# Nanobody design against a bacterial methyltransferase type 11 domain-containing protein

Target sequence: MGIYRDVILPRLCDLSMRNERLRPYRERVIGAAQGRVLEIGVGSGLNLPFYGPVVGEVLALEPSAGLVAMAREAPRSDLPVSFIDASAEAIPLDDKSVDTVVTTWTLCTIPDAAAALTEMRRVLRPGGKLLFVEHGLAPDRGVRWWQDTLTPVWRRISGGCHLNRPIRSMIECGGFRMERVETGYMQGPKPMTFMYEGSARPE

Starting nanobody, numbered sequentially along the chain: EVQLVESGGGLVQTGGSLRLSCTASGSISDFFVMGWYRQVPGTQYELVAGIFKLGTTVYEDSVKGRFTISRDNAKNTLYLQMNSLKPEDTGMYYCAGKEPGKREYSWGQGTQVTVSS

All structures and binding changes described here came from computational predictions for each variant, not from measurements.

## Trial 1: Tyr105→Arg

Tyr105→Arg, in the nanobody's CDR3, appeared highly detrimental to predicted binding. The tyrosine had rested against Gly52 and Pro53 in a target loop, and with arginine the complex could not be modelled reliably. Glycine leaves the backbone exposed and proline offers a nonpolar ring, so a flexible, charged side chain was probably a poor substitute for a flat aromatic one.

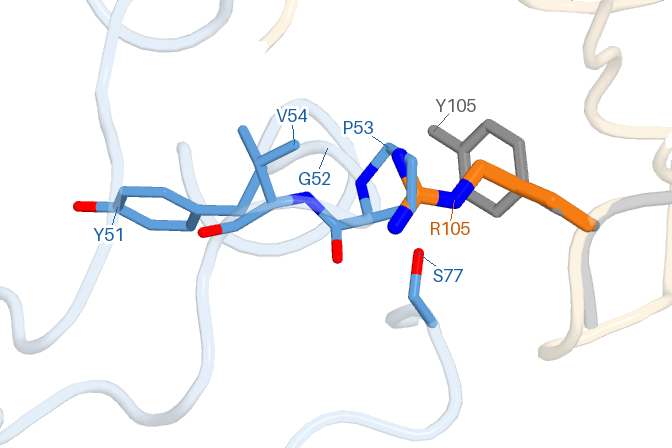
Tyr105→Arg laid onto the parent's pose near target Gly52 and Pro53, with the old side chain in gray, the new one in orange and target residues in blue. Only one of the repeated predictions is pictured each time, with dashes for its possible hydrogen bonds; the description keeps to bonds found in a majority of the models.

## Trial 2: Tyr105→Thr

The Tyr105→Thr variant's affinity was estimated to be far lower than that of the parent sequence, and its placement on the target was uncertain. Threonine keeps a hydroxyl group but is short and branched, so it probably could not cover target Gly52 and Pro53 as the ring had.

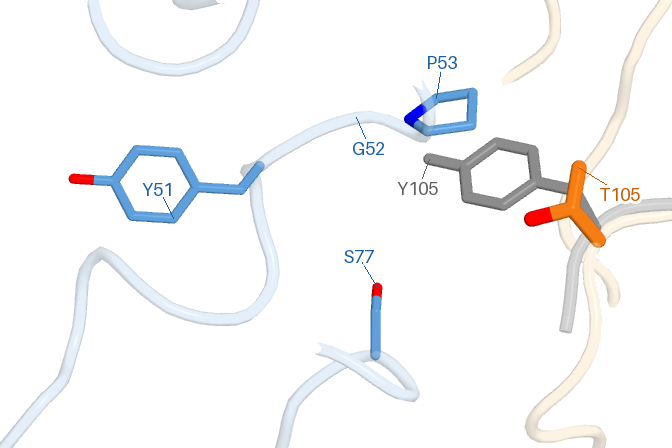
Tyr105→Thr laid onto the parent's pose near target Tyr51, Gly52 and Pro53.

## Trial 3: Val58→Ile

With Val58→Ile in CDR2, predicted binding stayed about where it was. Valine had touched Arg28 and Ala32 on a target helix, whereas isoleucine touched Arg28 and Gly31. The extra carbon seemed to shift a small nonpolar contact without improving it, and valine was retained.

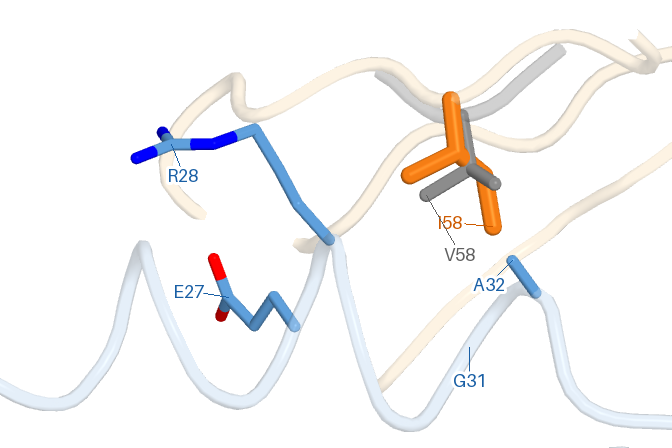
Val58→Ile beside target Arg28, Gly31 and Ala32.

## Trial 4: Val58→Tyr

Val58→Tyr amounted to a large predicted setback. Where valine had fitted against target Arg28 and Ala32, tyrosine gave no dependable binding arrangement. Since isoleucine had been tolerated, the likely problem was a ring too bulky for the space beside the helix.

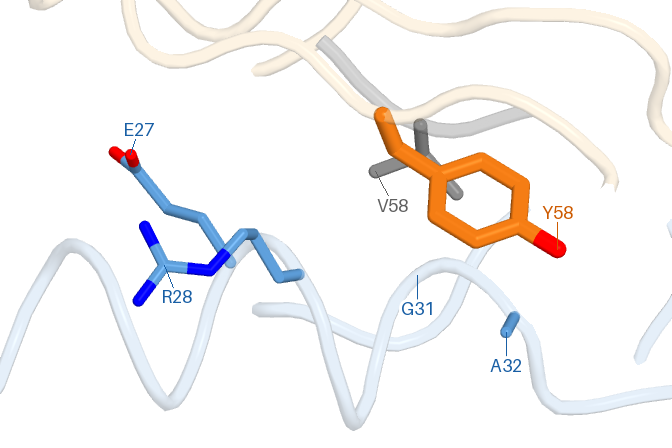
Val58→Tyr beside target Glu27, Arg28, Gly31 and Ala32.

## Trial 5: Phe32→Tyr

The CDR1 variant Phe32→Tyr was predicted to be a weaker binder than the parent sequence. Phenylalanine had lain against target Pro49 and Phe50, but tyrosine kept only Phe50. The nanobody's Phe52 also lost contact with target Phe50, and its Arg103 lost a backbone hydrogen bond to target Asp78.

New polar contacts did not compensate: nanobody Glu60 and Arg103 formed salt bridges with target Lys129 and Asp78, respectively, and nanobody Asp61 hydrogen-bonded to target Ser199. The added hydroxyl may have unsettled a nonpolar cluster that mattered more.

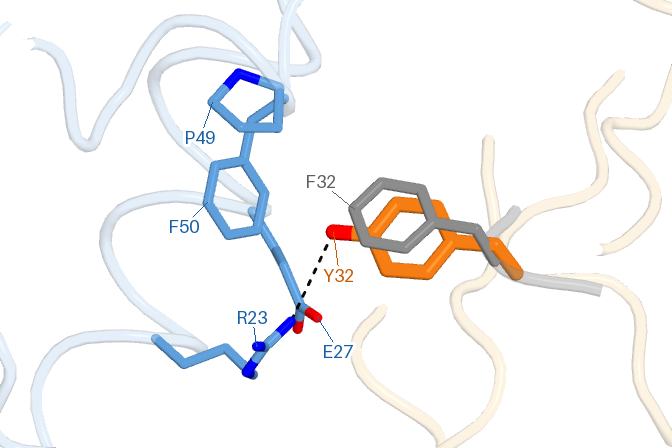
Phe32→Tyr beside target Pro49 and Phe50.

## Trial 6: Phe32→Ile, Arg103→Lys and Tyr105→His

Together, Phe32→Ile, Arg103→Lys and Tyr105→His appeared very harmful to modelled binding, leaving no trustworthy pose. The changes replaced the nanobody's rings against target Pro49–Phe50 and Gly52–Pro53, along with the CDR3 arginine whose backbone had paired with target Asp78. Reduced aromatic surface was a plausible cause, but no single change could be blamed.

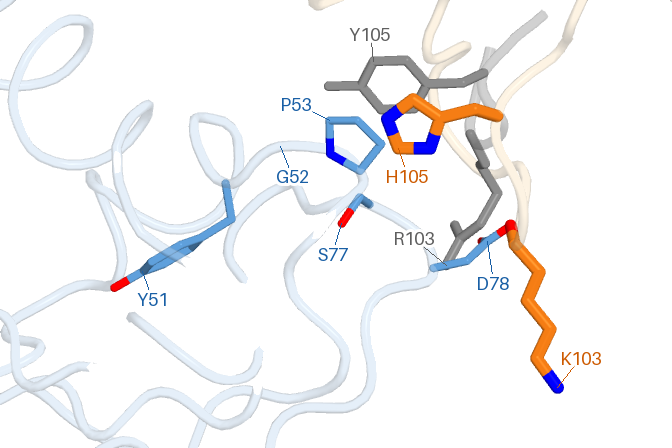
Tyr105→His and Arg103→Lys near target Gly52, Pro53, Ser77 and Asp78.

## Trial 7: Tyr105→Met

The estimated affinity of the Tyr105→Met variant fell well below that of the parent sequence. No reliable complex emerged to show whether methionine could take over the contact with target Gly52 and Pro53. Methionine is long and nonpolar, which suggested that reach and hydrophobicity were not enough here.

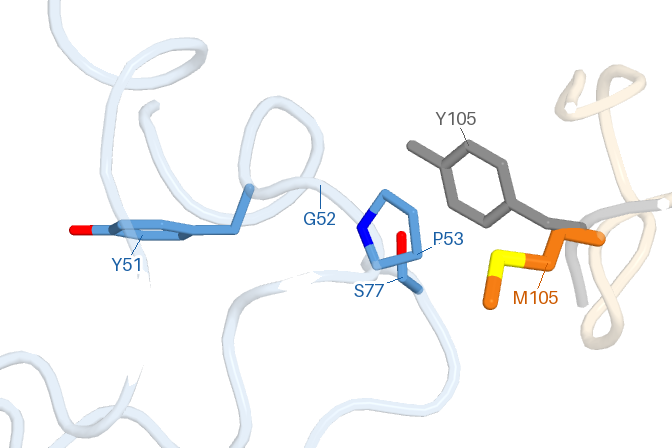
Tyr105→Met laid onto the parent's pose near target Gly52, Pro53 and Ser77.

## Trial 8: Tyr105→Leu

When it came to Tyr105→Leu, predicted binding got much worse, and the nanobody's position was again unresolved. Leucine is bulky and hydrophobic, but it has neither a flat face nor a hydroxyl. Along with the other replacements, this pointed to a specific need for tyrosine's shape or chemistry over target Gly52 and Pro53.

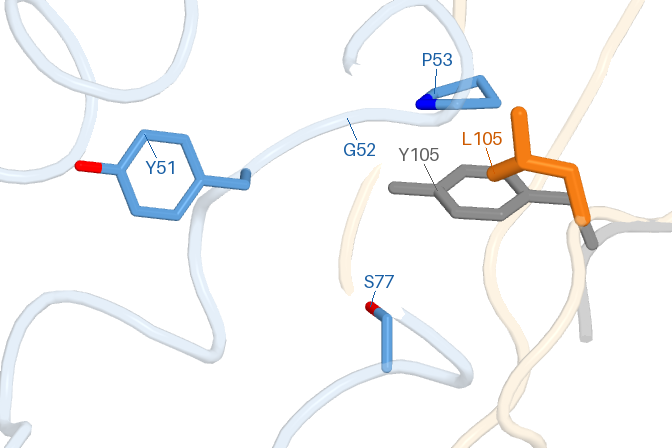
Tyr105→Leu laid onto the parent's pose near target Tyr51, Gly52 and Pro53.

## Trial 9: Thr57→Leu

The computed verdict on Thr57→Leu, in CDR2, was an improvement. Both threonine and leucine only grazed target Arg28, so local contacts did not explain it. Nearby, the nanobody's Glu60 and Asp61 gained salt bridges with target Lys129 and Arg180, respectively, perhaps through a small shift in how the nanobody sat. Leu57 was carried forward into the parent sequence.

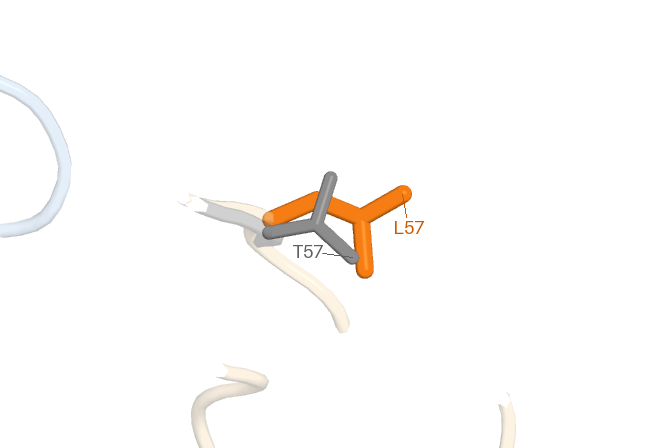
Thr57→Leu, with no target residue close enough to be drawn.

## Trial 10: Phe32→Lys, Leu57→Ser and Tyr105→Ser

The variant combining Phe32→Lys, Leu57→Ser and Tyr105→Ser was expected to be a far weaker binder than the parent sequence, and it could not be placed with confidence. Polar side chains replaced the rings against target Pro49–Phe50 and Gly52–Pro53, as well as the leucine at the edge of target Arg28. Earlier trials made the missing rings the likelier cause, although the effects could not be separated.

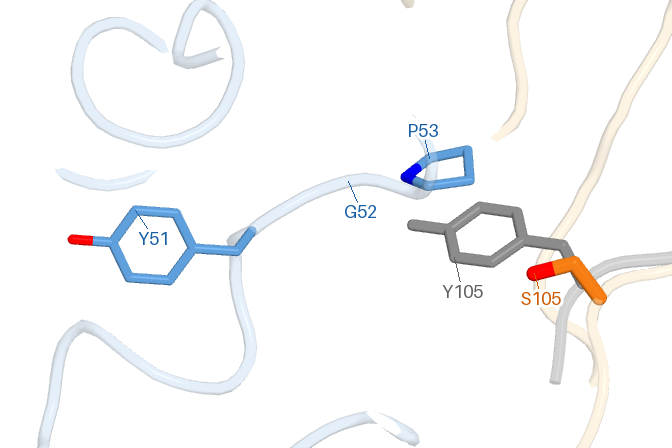
Tyr105→Ser laid onto the parent's pose near target Tyr51, Gly52 and Pro53.

## Trial 11: Val58→Ile

Val58→Ile, now alongside Leu57, appeared inconsequential for predicted binding. In this parent, valine touched target Ala32, while isoleucine again met target Arg28 and Gly31. Either small, branched side chain seemed to suit the helix surface, and valine stayed.

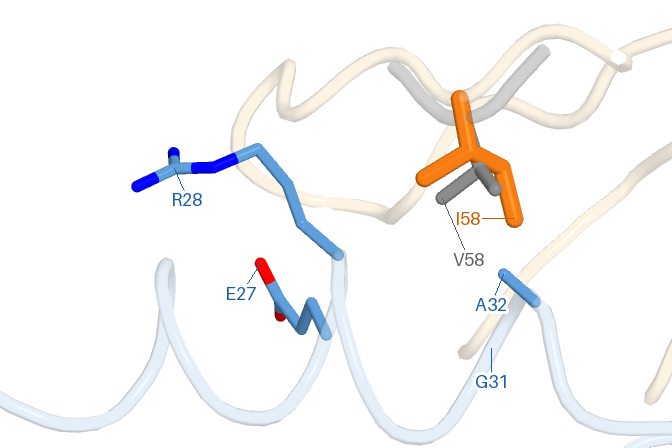
Val58→Ile near target Glu27, Arg28, Gly31 and Ala32.

## Trial 12: Arg103→Tyr, Glu104→Leu and Tyr105→Gly

Affinity of the variant carrying Arg103→Tyr, Glu104→Leu and Tyr105→Gly was estimated to be much lower than that of the parent sequence, with no credible pose. The nanobody's Arg103 had touched target Ser77 and Asp78 and shared a backbone hydrogen bond with the latter.

The changes removed two potential repulsions, nanobody Arg103 near target Arg76 and nanobody Glu104 near target Asp78. However, they also stripped the ring from target Gly52 and Pro53. That loss could have outweighed any relief, though the trial did not isolate it.

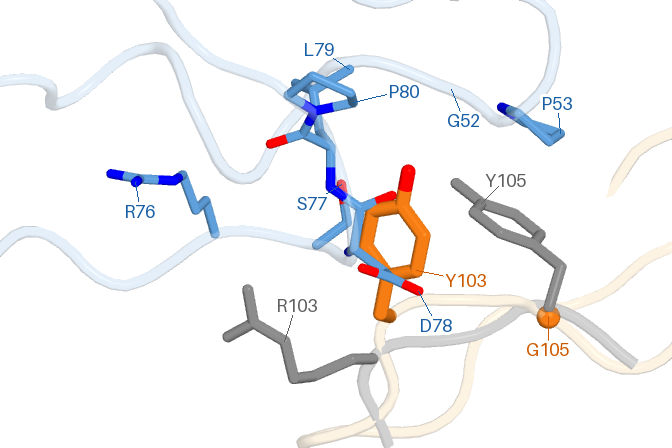
Arg103→Tyr and Tyr105→Gly laid onto the parent's pose near target Gly52, Pro53, Arg76, Ser77 and Asp78.

## Trial 13: Leu54→Ser

With Leu54→Ser in CDR2, modelled binding got better. Leucine had made no lasting contact with the target, whereas serine hydrogen-bonded to Glu27 on the target helix. A small hydroxyl donor suits a carboxylate, and the gain probably came from replacing an idle hydrophobic group with a polar partner. Ser54 was carried forward.

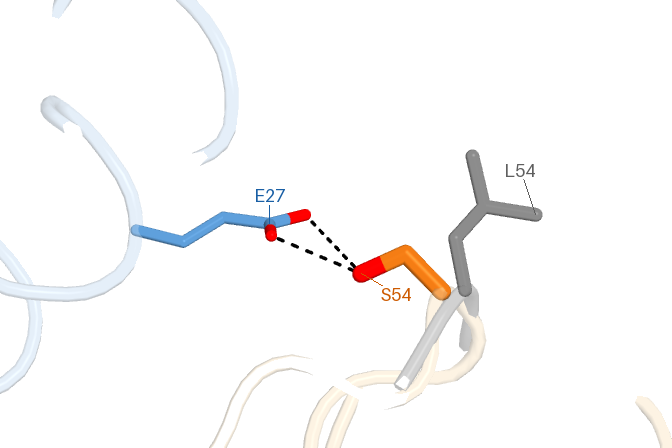
Leu54→Ser beside target Glu27.

## Trial 14: Val33→Arg, Lys98→Arg and Pro100→Ile

Taken together, Val33→Arg, Lys98→Arg and Pro100→Ile were a predicted improvement. In CDR1, Val33 had lacked a consistent contact, but arginine lay against target Gly31 and hydrogen-bonded to the backbones of target Gly31 and Phe50. In CDR3, Lys98 had hydrogen-bonded to target Ser77. Arginine still touched that serine but bonded to the backbone of target Pro49 instead. Neither proline nor isoleucine at nanobody position 100 engaged the target steadily.

The nanobody's Phe52 and Val58 also gained contact with target Gly31, and its Tyr105 formed a hydrogen bond to the backbone of target Tyr51. Meanwhile, nanobody Asp61 lost its packing against target Glu179, its salt bridge with Arg180 and its hydrogen bond to Ser199.

Arginine's long reach and multiple donor groups suit exposed backbone carbonyls, which may explain the net gain, but no change could be credited individually. All three entered the parent sequence.

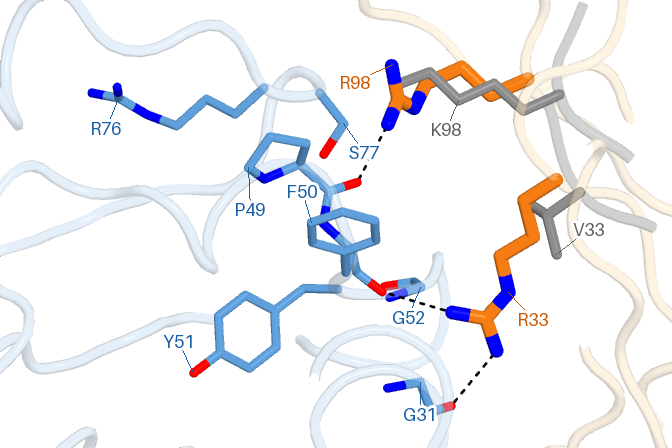
Lys98→Arg and Val33→Arg near target Gly31, Pro49, Phe50 and Ser77.

## Trial 15: Thr56→Val

The CDR2 variant Thr56→Val was predicted to be about as effective a binder as the parent sequence. Threonine had both touched and hydrogen-bonded to target Glu27. The similarly shaped valine gave up the bond but contacted target Pro24 as well as Glu27. Either the new packing offset the loss or the hydroxyl had contributed little. Threonine was kept.

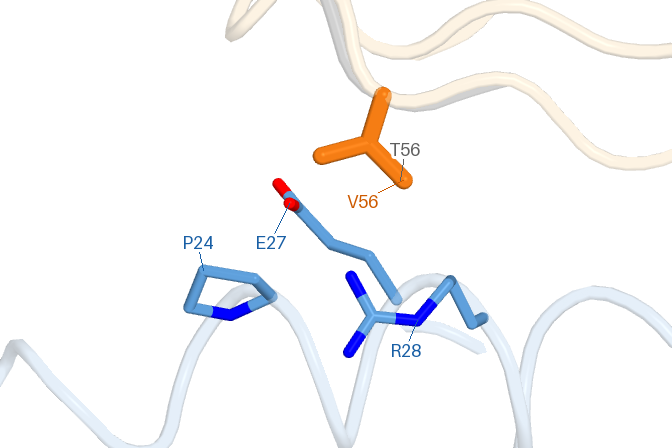
Thr56→Val beside target Pro24, Glu27 and Arg28.

## Trial 16: Thr56→Phe

Thr56→Phe appeared strongly detrimental to predicted binding. Phenylalanine still touched target Glu27 but could not hydrogen-bond to it, and the nanobody's Arg33 no longer lay against target Gly31. Valine had lost the same hydrogen bond without penalty, so bulk was the likelier problem, with the ring perhaps disturbing the fit along the helix.

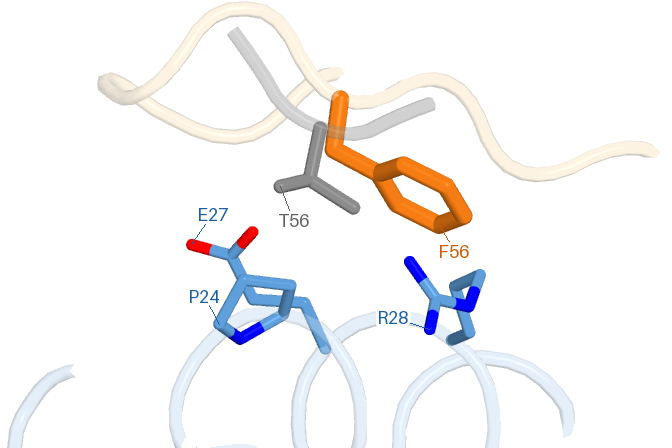
Thr56→Phe beside target Pro24, Glu27 and Arg28.

## The resulting design

The best design was the one from trial 14, carrying Val33→Arg, Leu54→Ser, Thr57→Leu, Lys98→Arg and Pro100→Ile. Its predicted binding was far better than that of the starting nanobody, and its interface was modelled with confidence.

Final sequence: EVQLVESGGGLVQTGGSLRLSCTASGSISDFFRMGWYRQVPGTQYELVAGIFKSGTLVYEDSVKGRFTISRDNAKNTLYLQMNSLKPEDTGMYYCAGREIGKREYSWGQGTQVTVSS

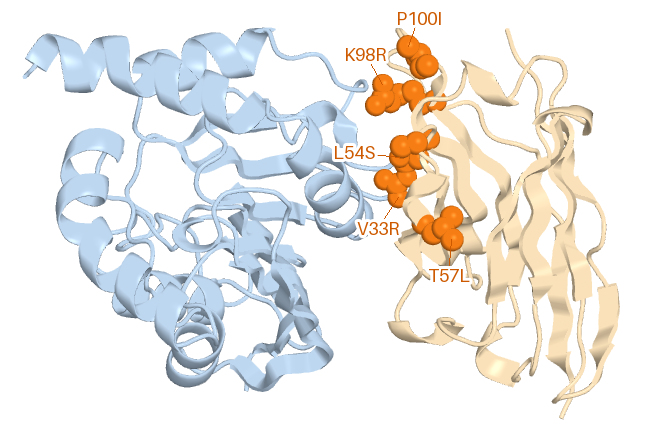
The whole final complex, with the target in pale blue, the nanobody in pale orange and side chains that differ from the start as orange spheres.

## What the predictions favored for this target

The predictions favored aromatic cover over the target's Pro49–Val54 stretch. Nanobody Tyr105 lay on target Gly52 and Pro53, and every variant that replaced it fared far worse. Nanobody Phe32 suited target Pro49 and Phe50 better than tyrosine did. The nanobody's Tyr37, Phe52 and Trp107 completed this surface but were never varied.

Along the target helix bearing Glu27, Gly31 and Ala32, compact side chains were preferred: serine at nanobody position 54, threonine or valine at 56, and valine or isoleucine at 58. Leu57 helped for reasons that remained unclear.

Hydrogen bonds to the target's backbone also featured in the best design. Nanobody Arg33 reached target Gly31 and Phe50, and Arg98 reached target Pro49, although these arginines were only tested as part of a group. Nanobody Arg103 held target Ser77 and Asp78.

The changes to avoid were replacing nanobody Tyr105, adding a hydroxyl to Phe32 and putting large rings at 56 or 58. Extra salt bridges around the edge of the interface did not by themselves ensure better predicted binding.